Side-chain replacements in a minibinder against a DDE-type integrase

The target is a DDE-type integrase/transposase/recombinase from Flavobacteriaceae, possibly a single domain of it.

Target sequence: MTRVKQPLETPKVLNECWSMDFMSDLLTDGRKVRVFNVLDDCNRKAIAIEAGLRYPTRAVMETLENLKQEIGTPKYIRSDNGSEFISKTFVNWCEKNFIEIKYT

Starting binder sequence: QYEYEMKLAQYIAMFKVLKKHGGEHKEESAKKMMKTMKKELKKLEKKMSKEEKKEMKELQKKAEKEMLEILKSQ

Predicted structure:
């Protein structure tokens, strides 16, 4: 009987938890440029970095839906409680996709 | 490391918006954004080893080139 040593592996699970936020900067005329960021917490790598002038909830949802099509959805999303992330549209999308929101 | 690369990618994305929406003063906005980016990158560099800093500086150089090309191109 041959003994096979199996190494202990912790599966590294991408798409378990995403972190989302915005950053912004100003144009010289005072308009705000916003950048929507989505990171995979497993490796802290950005999986979406997208910019726009307002970046309303519609744009957030489009980005998230594109990510769903490309790599699936996570179990958890971490975000601040900014107005974009407490919207009914975002919350309902998460519920539909079985995603738990963890507000920070 | 990832924070540094993320910051570079954020400013590249903002320069695409600047190209499209920046108007007559887009070069002024670009200069200010570049200055802000460099300030933030210096903060991140304080946490890095000498070898990491060298790698990140090369990435910064490439990113700054790409940012300027975005504004220049049509």
């Amino acid at each position: 009987m041959t003994r096979v040593k199996q190494p202990l592996e912790t599966p590294k699970v991408l798409n378990e938890c995403w972190s989302m936020d915005f950053m912004s900067d100003l144009l010289t005329d005072g308009r705000k440029v916003r950048v929507f960021n989505v990171l995979d917490d497993c490796n802290r790598k950005a999986i979406a970095i997208e910019a726009g002038l307002r970046y309303p909830t519609r744009a957030v949802m489009e980005t998230l839906e594109n990510l769903k099509q490309e790599i699936g959805t996570p179990k958890y999303i971490r975000s601040d409680n900014g107005s974009e992330f407490i919207s009914k549209t975002f919350v309902n999308w998460c519920e539909k996709n079985f995603i738990e929101i963890k507000y920070t | 490391q990832y924070e540094y690369e993320m910051k570079l990618a954020q400013y590249i994305a903002m320069f695409k918006v600047l190209k499209k929406h920046g108007g007559e003063h887009k070069e002024e906005s670009a200069k200010k954004m570049m200055k802000t980016m460099k300030k933030e990158l210096k903060k991140l560099e304080k946490k890095m080893s000498k070898e990491e800093k060298k790698e990140m500086k090369e990435l910064q150089k490439k990113a700054e080139k790409e940012m300027l090309e975005i504004l220049k191109s049509q």

All structures and outcomes here are computed, not measured, with each effect judged by comparing predicted interfaces.

Round 1. The binder replacement A9M leaves predicted binding about the same. In helix 1, A9 only grazes target I49, while the longer methionine rests against it. The added hydrophobic contact brings no evident benefit, and the starting design remains the template for further replacements.

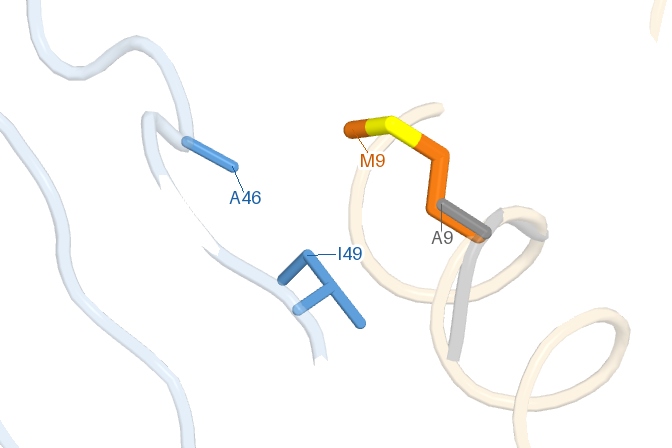
A9M beside target A46 and I49, with the old side chain gray, the new one orange and target residues blue. Only one of the repeated predictions is pictured each time, with dashes for its possible hydrogen bonds; only those that persist from model to model count as bonds in the text.

Round 2. With E28D and M33A, both in helix 2, the binder ranks far worse. In the template, E28 lies against target T28, and M33 covers target D25 and V33. Shortening both side chains may remove needed support, but the variant has no reliable pose to inspect. Neither replacement is kept.

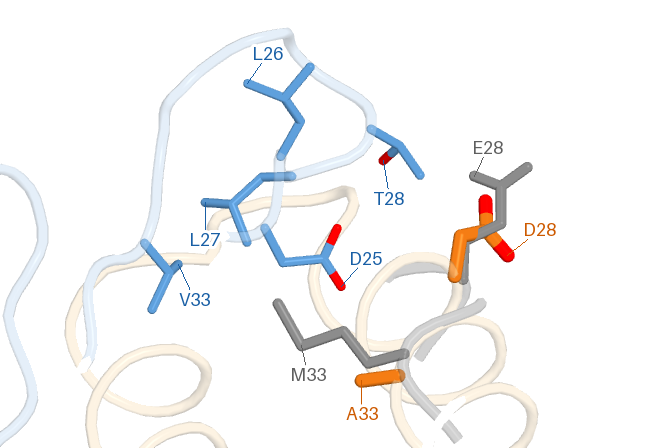
M33A and E28D with target D25, L26, L27, T28 and V33.

Round 3. M6K, A13Y and E28V together make predicted binding much weaker. Binder M6 sits on target N37 and L39, whereas lysine forms a salt bridge with target D21. Y13 reaches target I49, and V28 still touches target T28. Elsewhere, binder M14 gains target S24, but Q10 leaves target I49, and the side-chain hydrogen bonds from Y11 to target D25 and S29 to target T28 disappear. The new salt bridge apparently cannot offset these losses, so the template stands.

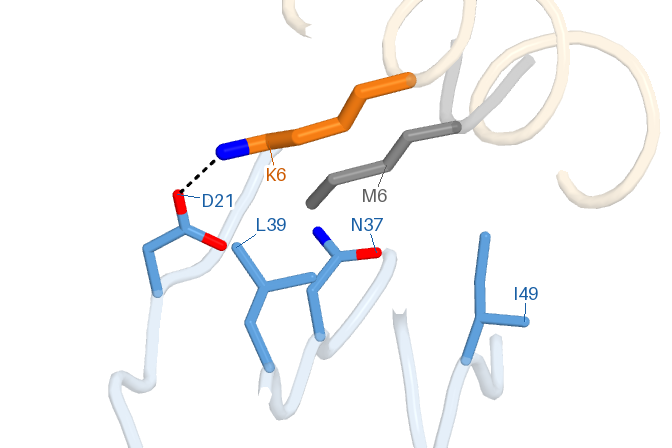
M6K with target D21, N37, L39 and I49.

Round 4. Combining Y2E, M14R and V17I in helix 1 ranks far worse, and the set is dropped. In the template, Y2 touches target R44, M14 contacts target M23, D25, V33 and V35, and V17 meets target V33, A51, G52 and L53. Placing a charge on this largely hydrophobic strand surface is a plausible cost, though the uncertain pose and combined replacements leave the cause open.

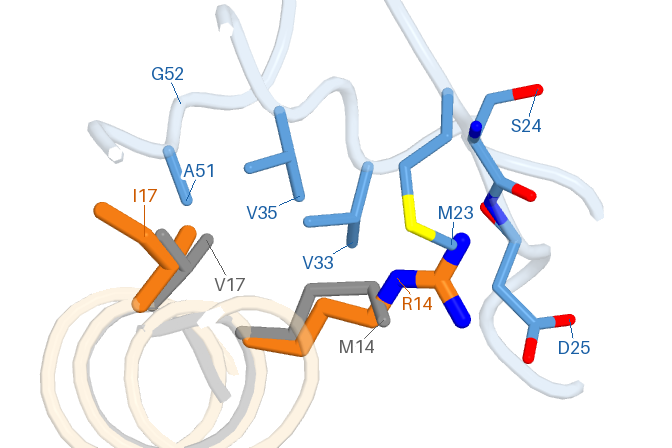
V17I and M14R, laid onto the template's pose, with target M23, S24, D25, V33, V35, A51 and G52.

Round 5. S29T alone gives much weaker predicted binding. Like serine, threonine at this helix 2 position touches target L27 and hydrogen-bonds to both the backbone and side chain of target T28. Binder H25 gains contact with that same target residue, but M6 loses target N37 and Y11 loses its bond to target D25. The extra methyl may shift the binder, although the local contacts do not explain so large a drop. Serine stays.

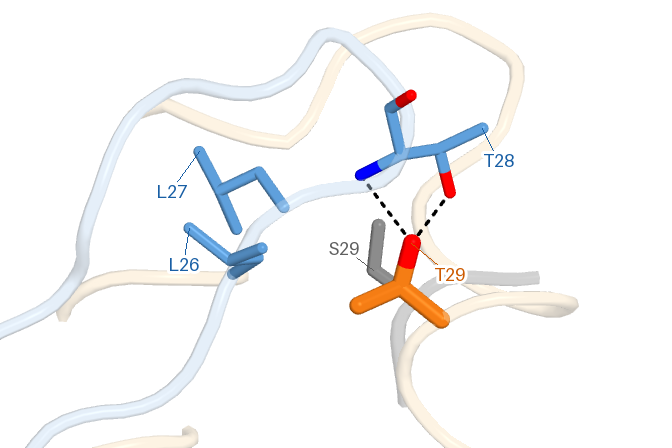
S29T with target L26, L27 and T28.

Round 6. After Q10R, the design ranks far worse. Binder Q10 fits among target M23, V35 and I49 while its amide hydrogen-bonds to target N37. Arginine yields no dependable pose, suggesting that it is too long or too charged for this partly hydrophobic site. The template keeps glutamine.

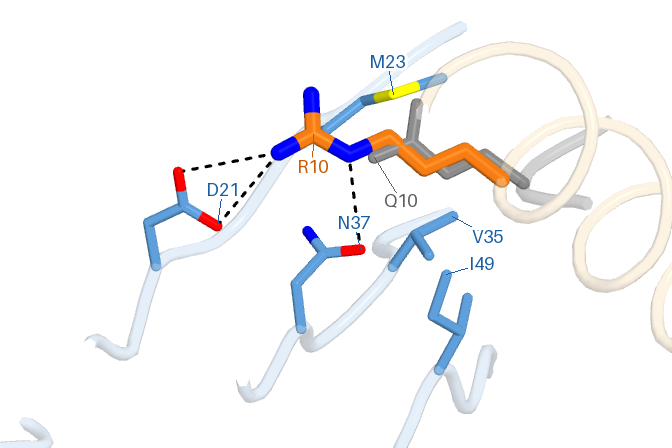
Q10R with target D21, M23, V35, N37 and I49.

Round 7. Q10L, H21N and M33F leave predicted binding much weaker, with no trustworthy pose. Leucine cannot supply the hydrogen bond from Q10 to target N37. The other replacements alter H21, which touches target L53 and makes a backbone hydrogen bond with target R31, and put a rigid ring where M33 covers target D25 and V33. Any of these could contribute, and all are discarded.

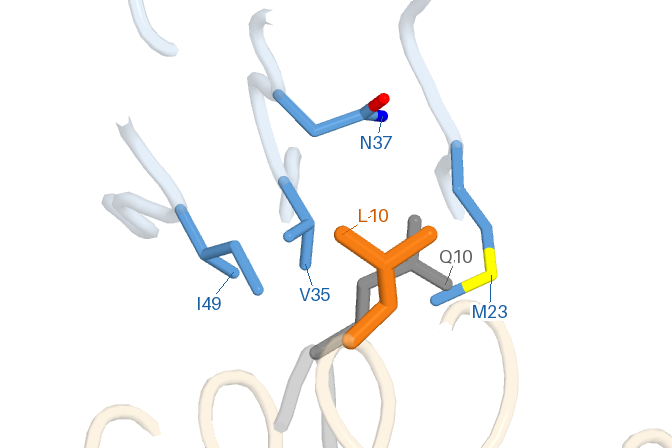
Q10L with target M23, V35, N37 and I49.

Round 8. A13R makes no appreciable difference to the ranking. Binder A13 scarcely reaches target I49 and A51, while arginine hydrogen-bonds to the backbone of I49. Binder Q10 meanwhile loses its contact with that residue, so gain and loss may cancel. Alanine is retained.

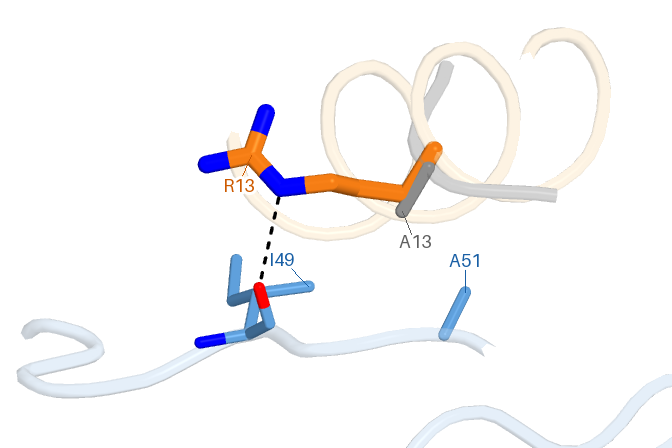
A13R with target I49 and A51.

Round 9. Predicted binding is essentially unchanged by K38R. Neither side chain at this helix 2 position makes steady contact with the target, and both are positively charged. The template stays as it is.

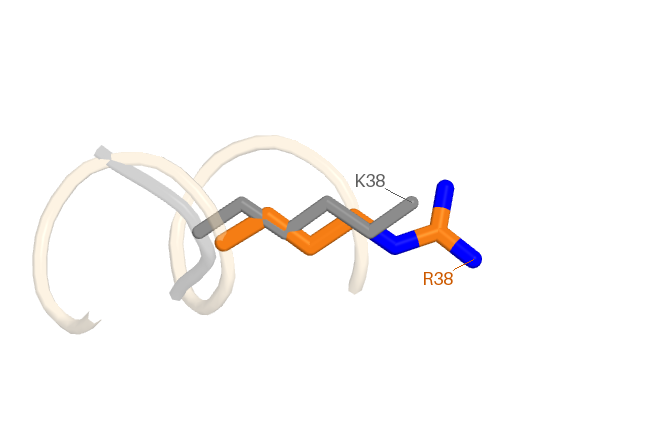
K38R, with no target residue near enough to be drawn.

Round 10. S29D makes predicted binding stronger. Aspartate preserves the contact with target L27 and the hydrogen bonds to target T28, and now also nestles against T28, as does binder H25. Binder Y11 and M14 lose their contacts with target D25, and E28 loses target T28. A carboxylate may accept hydrogen bonds from this loop better than the hydroxyl of serine or threonine. Since the Y11 bond is lost here too, its loss alone is unlikely to explain round 5. This variant becomes the template.

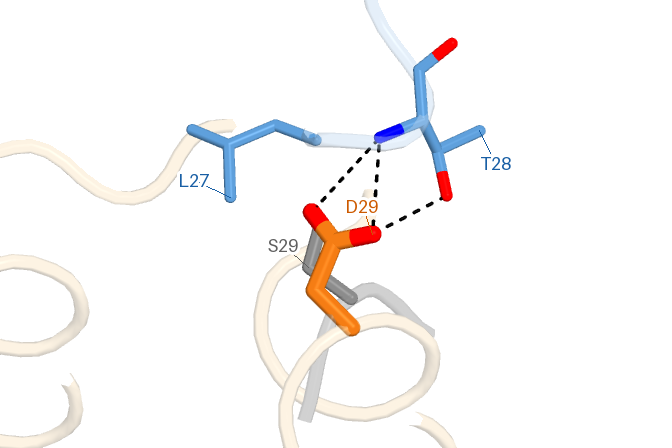
S29D with target L27 and T28.

Round 11. With Q1S, Y2S and H21D, the binder ranks better. Position 1 makes no steady contact either way. Y2, which in this template rests on target K45, gives way to a serine that hydrogen-bonds to the backbone of target R44. Binder D21 keeps the histidine's contacts with target R31 and L53, and its negative charge may suit the nearby arginine. Binder M6 loses target I49 and V17 loses target G52. No single replacement can be credited, and all three pass into the template.

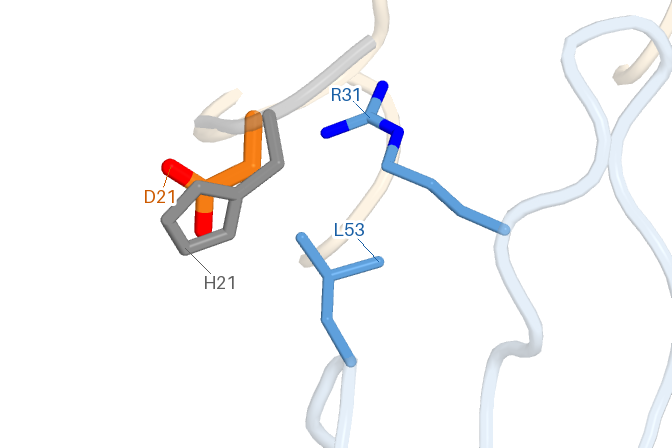
H21D with target R31 and L53.

Round 12. A13E, M14L and D29V produce much weaker predicted binding. Binder E13 gains contact with target I49, and L14 meets target M23, V33 and V35 just as methionine does. V29 still touches target T28 but gives up the hydrogen bonds to it and the contact with target L27. Losing this polar anchor is the likeliest cause, though it is not tested alone. The set is dropped.

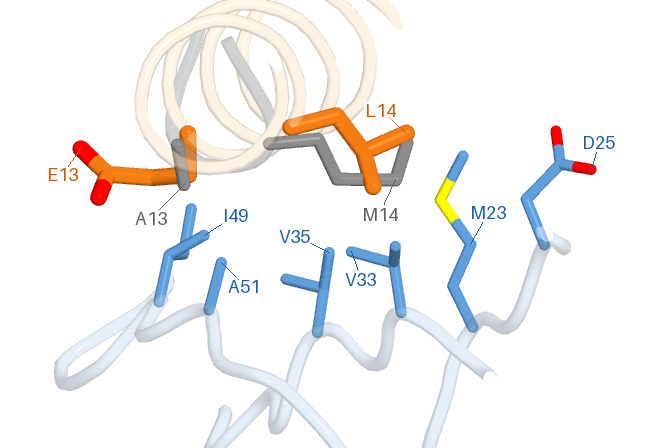
M14L and A13E with target M23, D25, V33, V35, I49 and A51.

Round 13. The pair D21Q and D29L ranks far worse and cannot be placed with confidence. Glutamine removes the binder's negative charge near target R31, and leucine has no side-chain group to hydrogen-bond with target T28. Either loss could matter, so both aspartates remain.

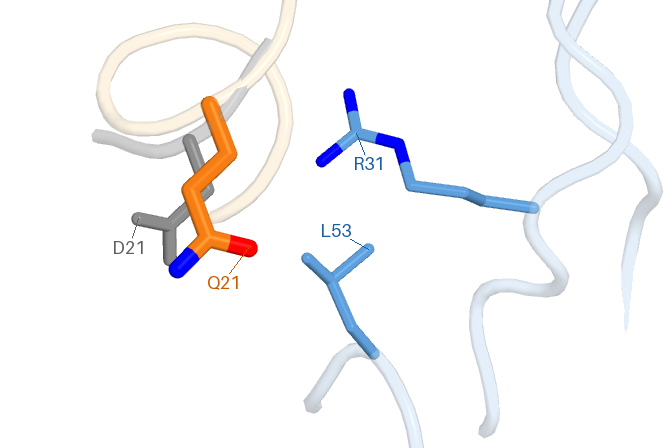
D21Q, laid onto the template's pose, with target R31 and L53.

Round 14. M6V with M14I gives stronger predicted binding. In this template, binder M6 touches target A46, whereas valine settles on target L39 and I49. I14 keeps target V35 but gives up the methionine's reach to target M23 and V33. Compact, branched side chains may seat helix 1 more snugly on the strands, although their separate effects are unknown. Both join the template.

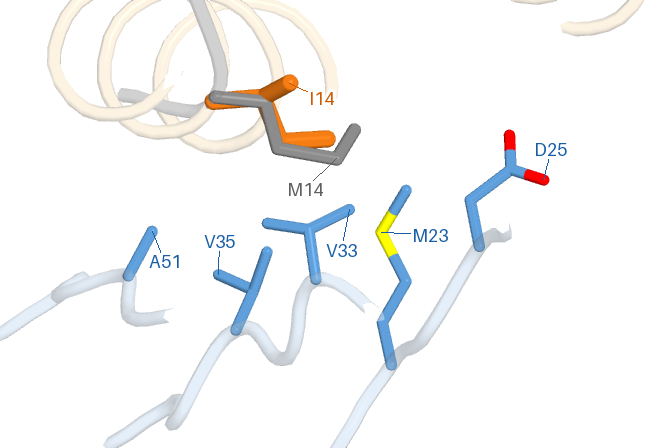
M14I with target M23, D25, V33, V35 and A51.

Round 15. A9M, tried on the updated template, ranks about level with it. Binder A9 already rests on target I49, and methionine extends the contact to target A46. As in round 1, extra hydrophobic reach seems to add nothing, and alanine stays.

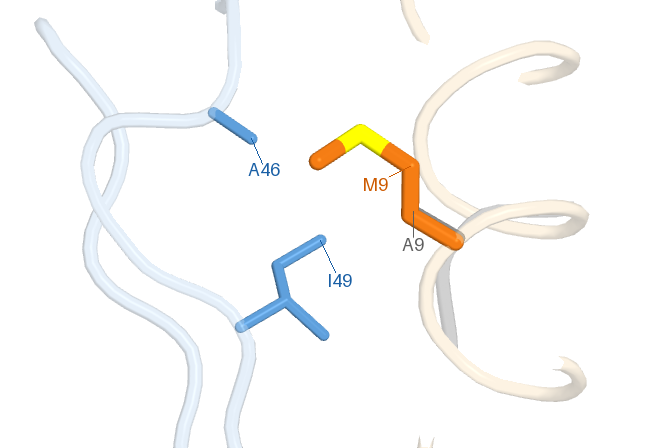
A9M with target A46 and I49.

Round 16. K7V, A9Y and D29L make predicted binding much weaker, and the pose is unreliable. In the template, K7 only brushes target M23 and A9 lies on target I49, where tyrosine might crowd the interface. Leucine again removes the hydrogen-bonding side chain facing target T28, a feature shared with rounds 12 and 13. None is adopted.

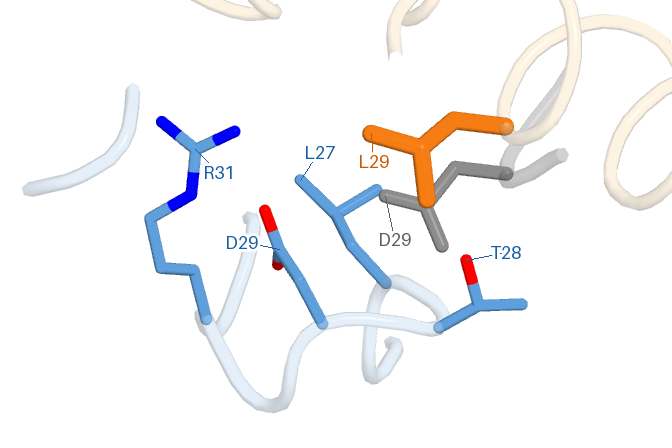
D29L with target L27, T28, D29 and R31.

The best design is the template from round 14, carrying Q1S, Y2S, M6V, M14I, H21D and S29D. It ranks far better than the start, and its interface is predicted with confidence.

Final binder sequence: SSEYEVKLAQYIAIFKVLKKDGGEHKEEDAKKMMKTMKKELKKLEKKMSKEEKKEMKELQKKAEKEMLEILKSQ

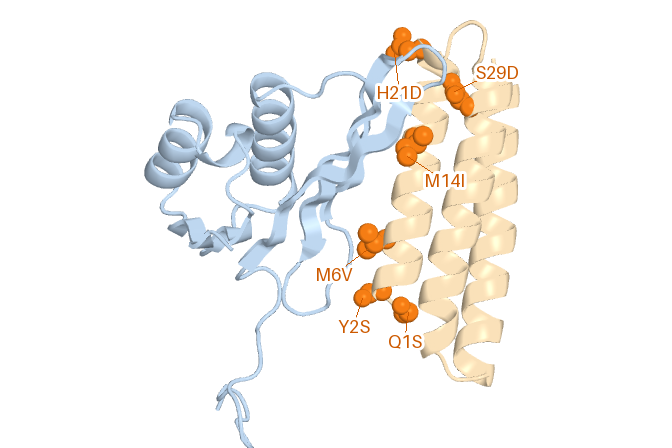
The final complex, with the target pale blue, the binder pale orange and side chains that differ from the start as orange spheres.

The predictions favor a helix that lays compact hydrophobic side chains along the target's strands: binder V6 on target L39 and I49, I14 on target V35, and V17 on target V33, A51 and L53. Among them, binder position 10 is best left as glutamine, which fits against target M23, V35 and I49 while hydrogen-bonding to N37.

Around this core, the predictions favor short polar residues. The clearest case is aspartate at binder position 29, bonded to target T28. Binder D21 beside target R31 and S2 beside target R44 and K45 also fit, though they are supported only as part of a group. Binder H25, K32 and M33 complete the contact at target T28, L26 and D25, respectively.

The replacements to avoid are arginine at binder position 10 and threonine at 29. On evidence from combined replacements, hydrophobic residues at 29, positive charges at 6 or 14, and departures from methionine at 33 also look unfavorable. Methionine at 9 and arginine at 13 or 38 offer no predicted gain.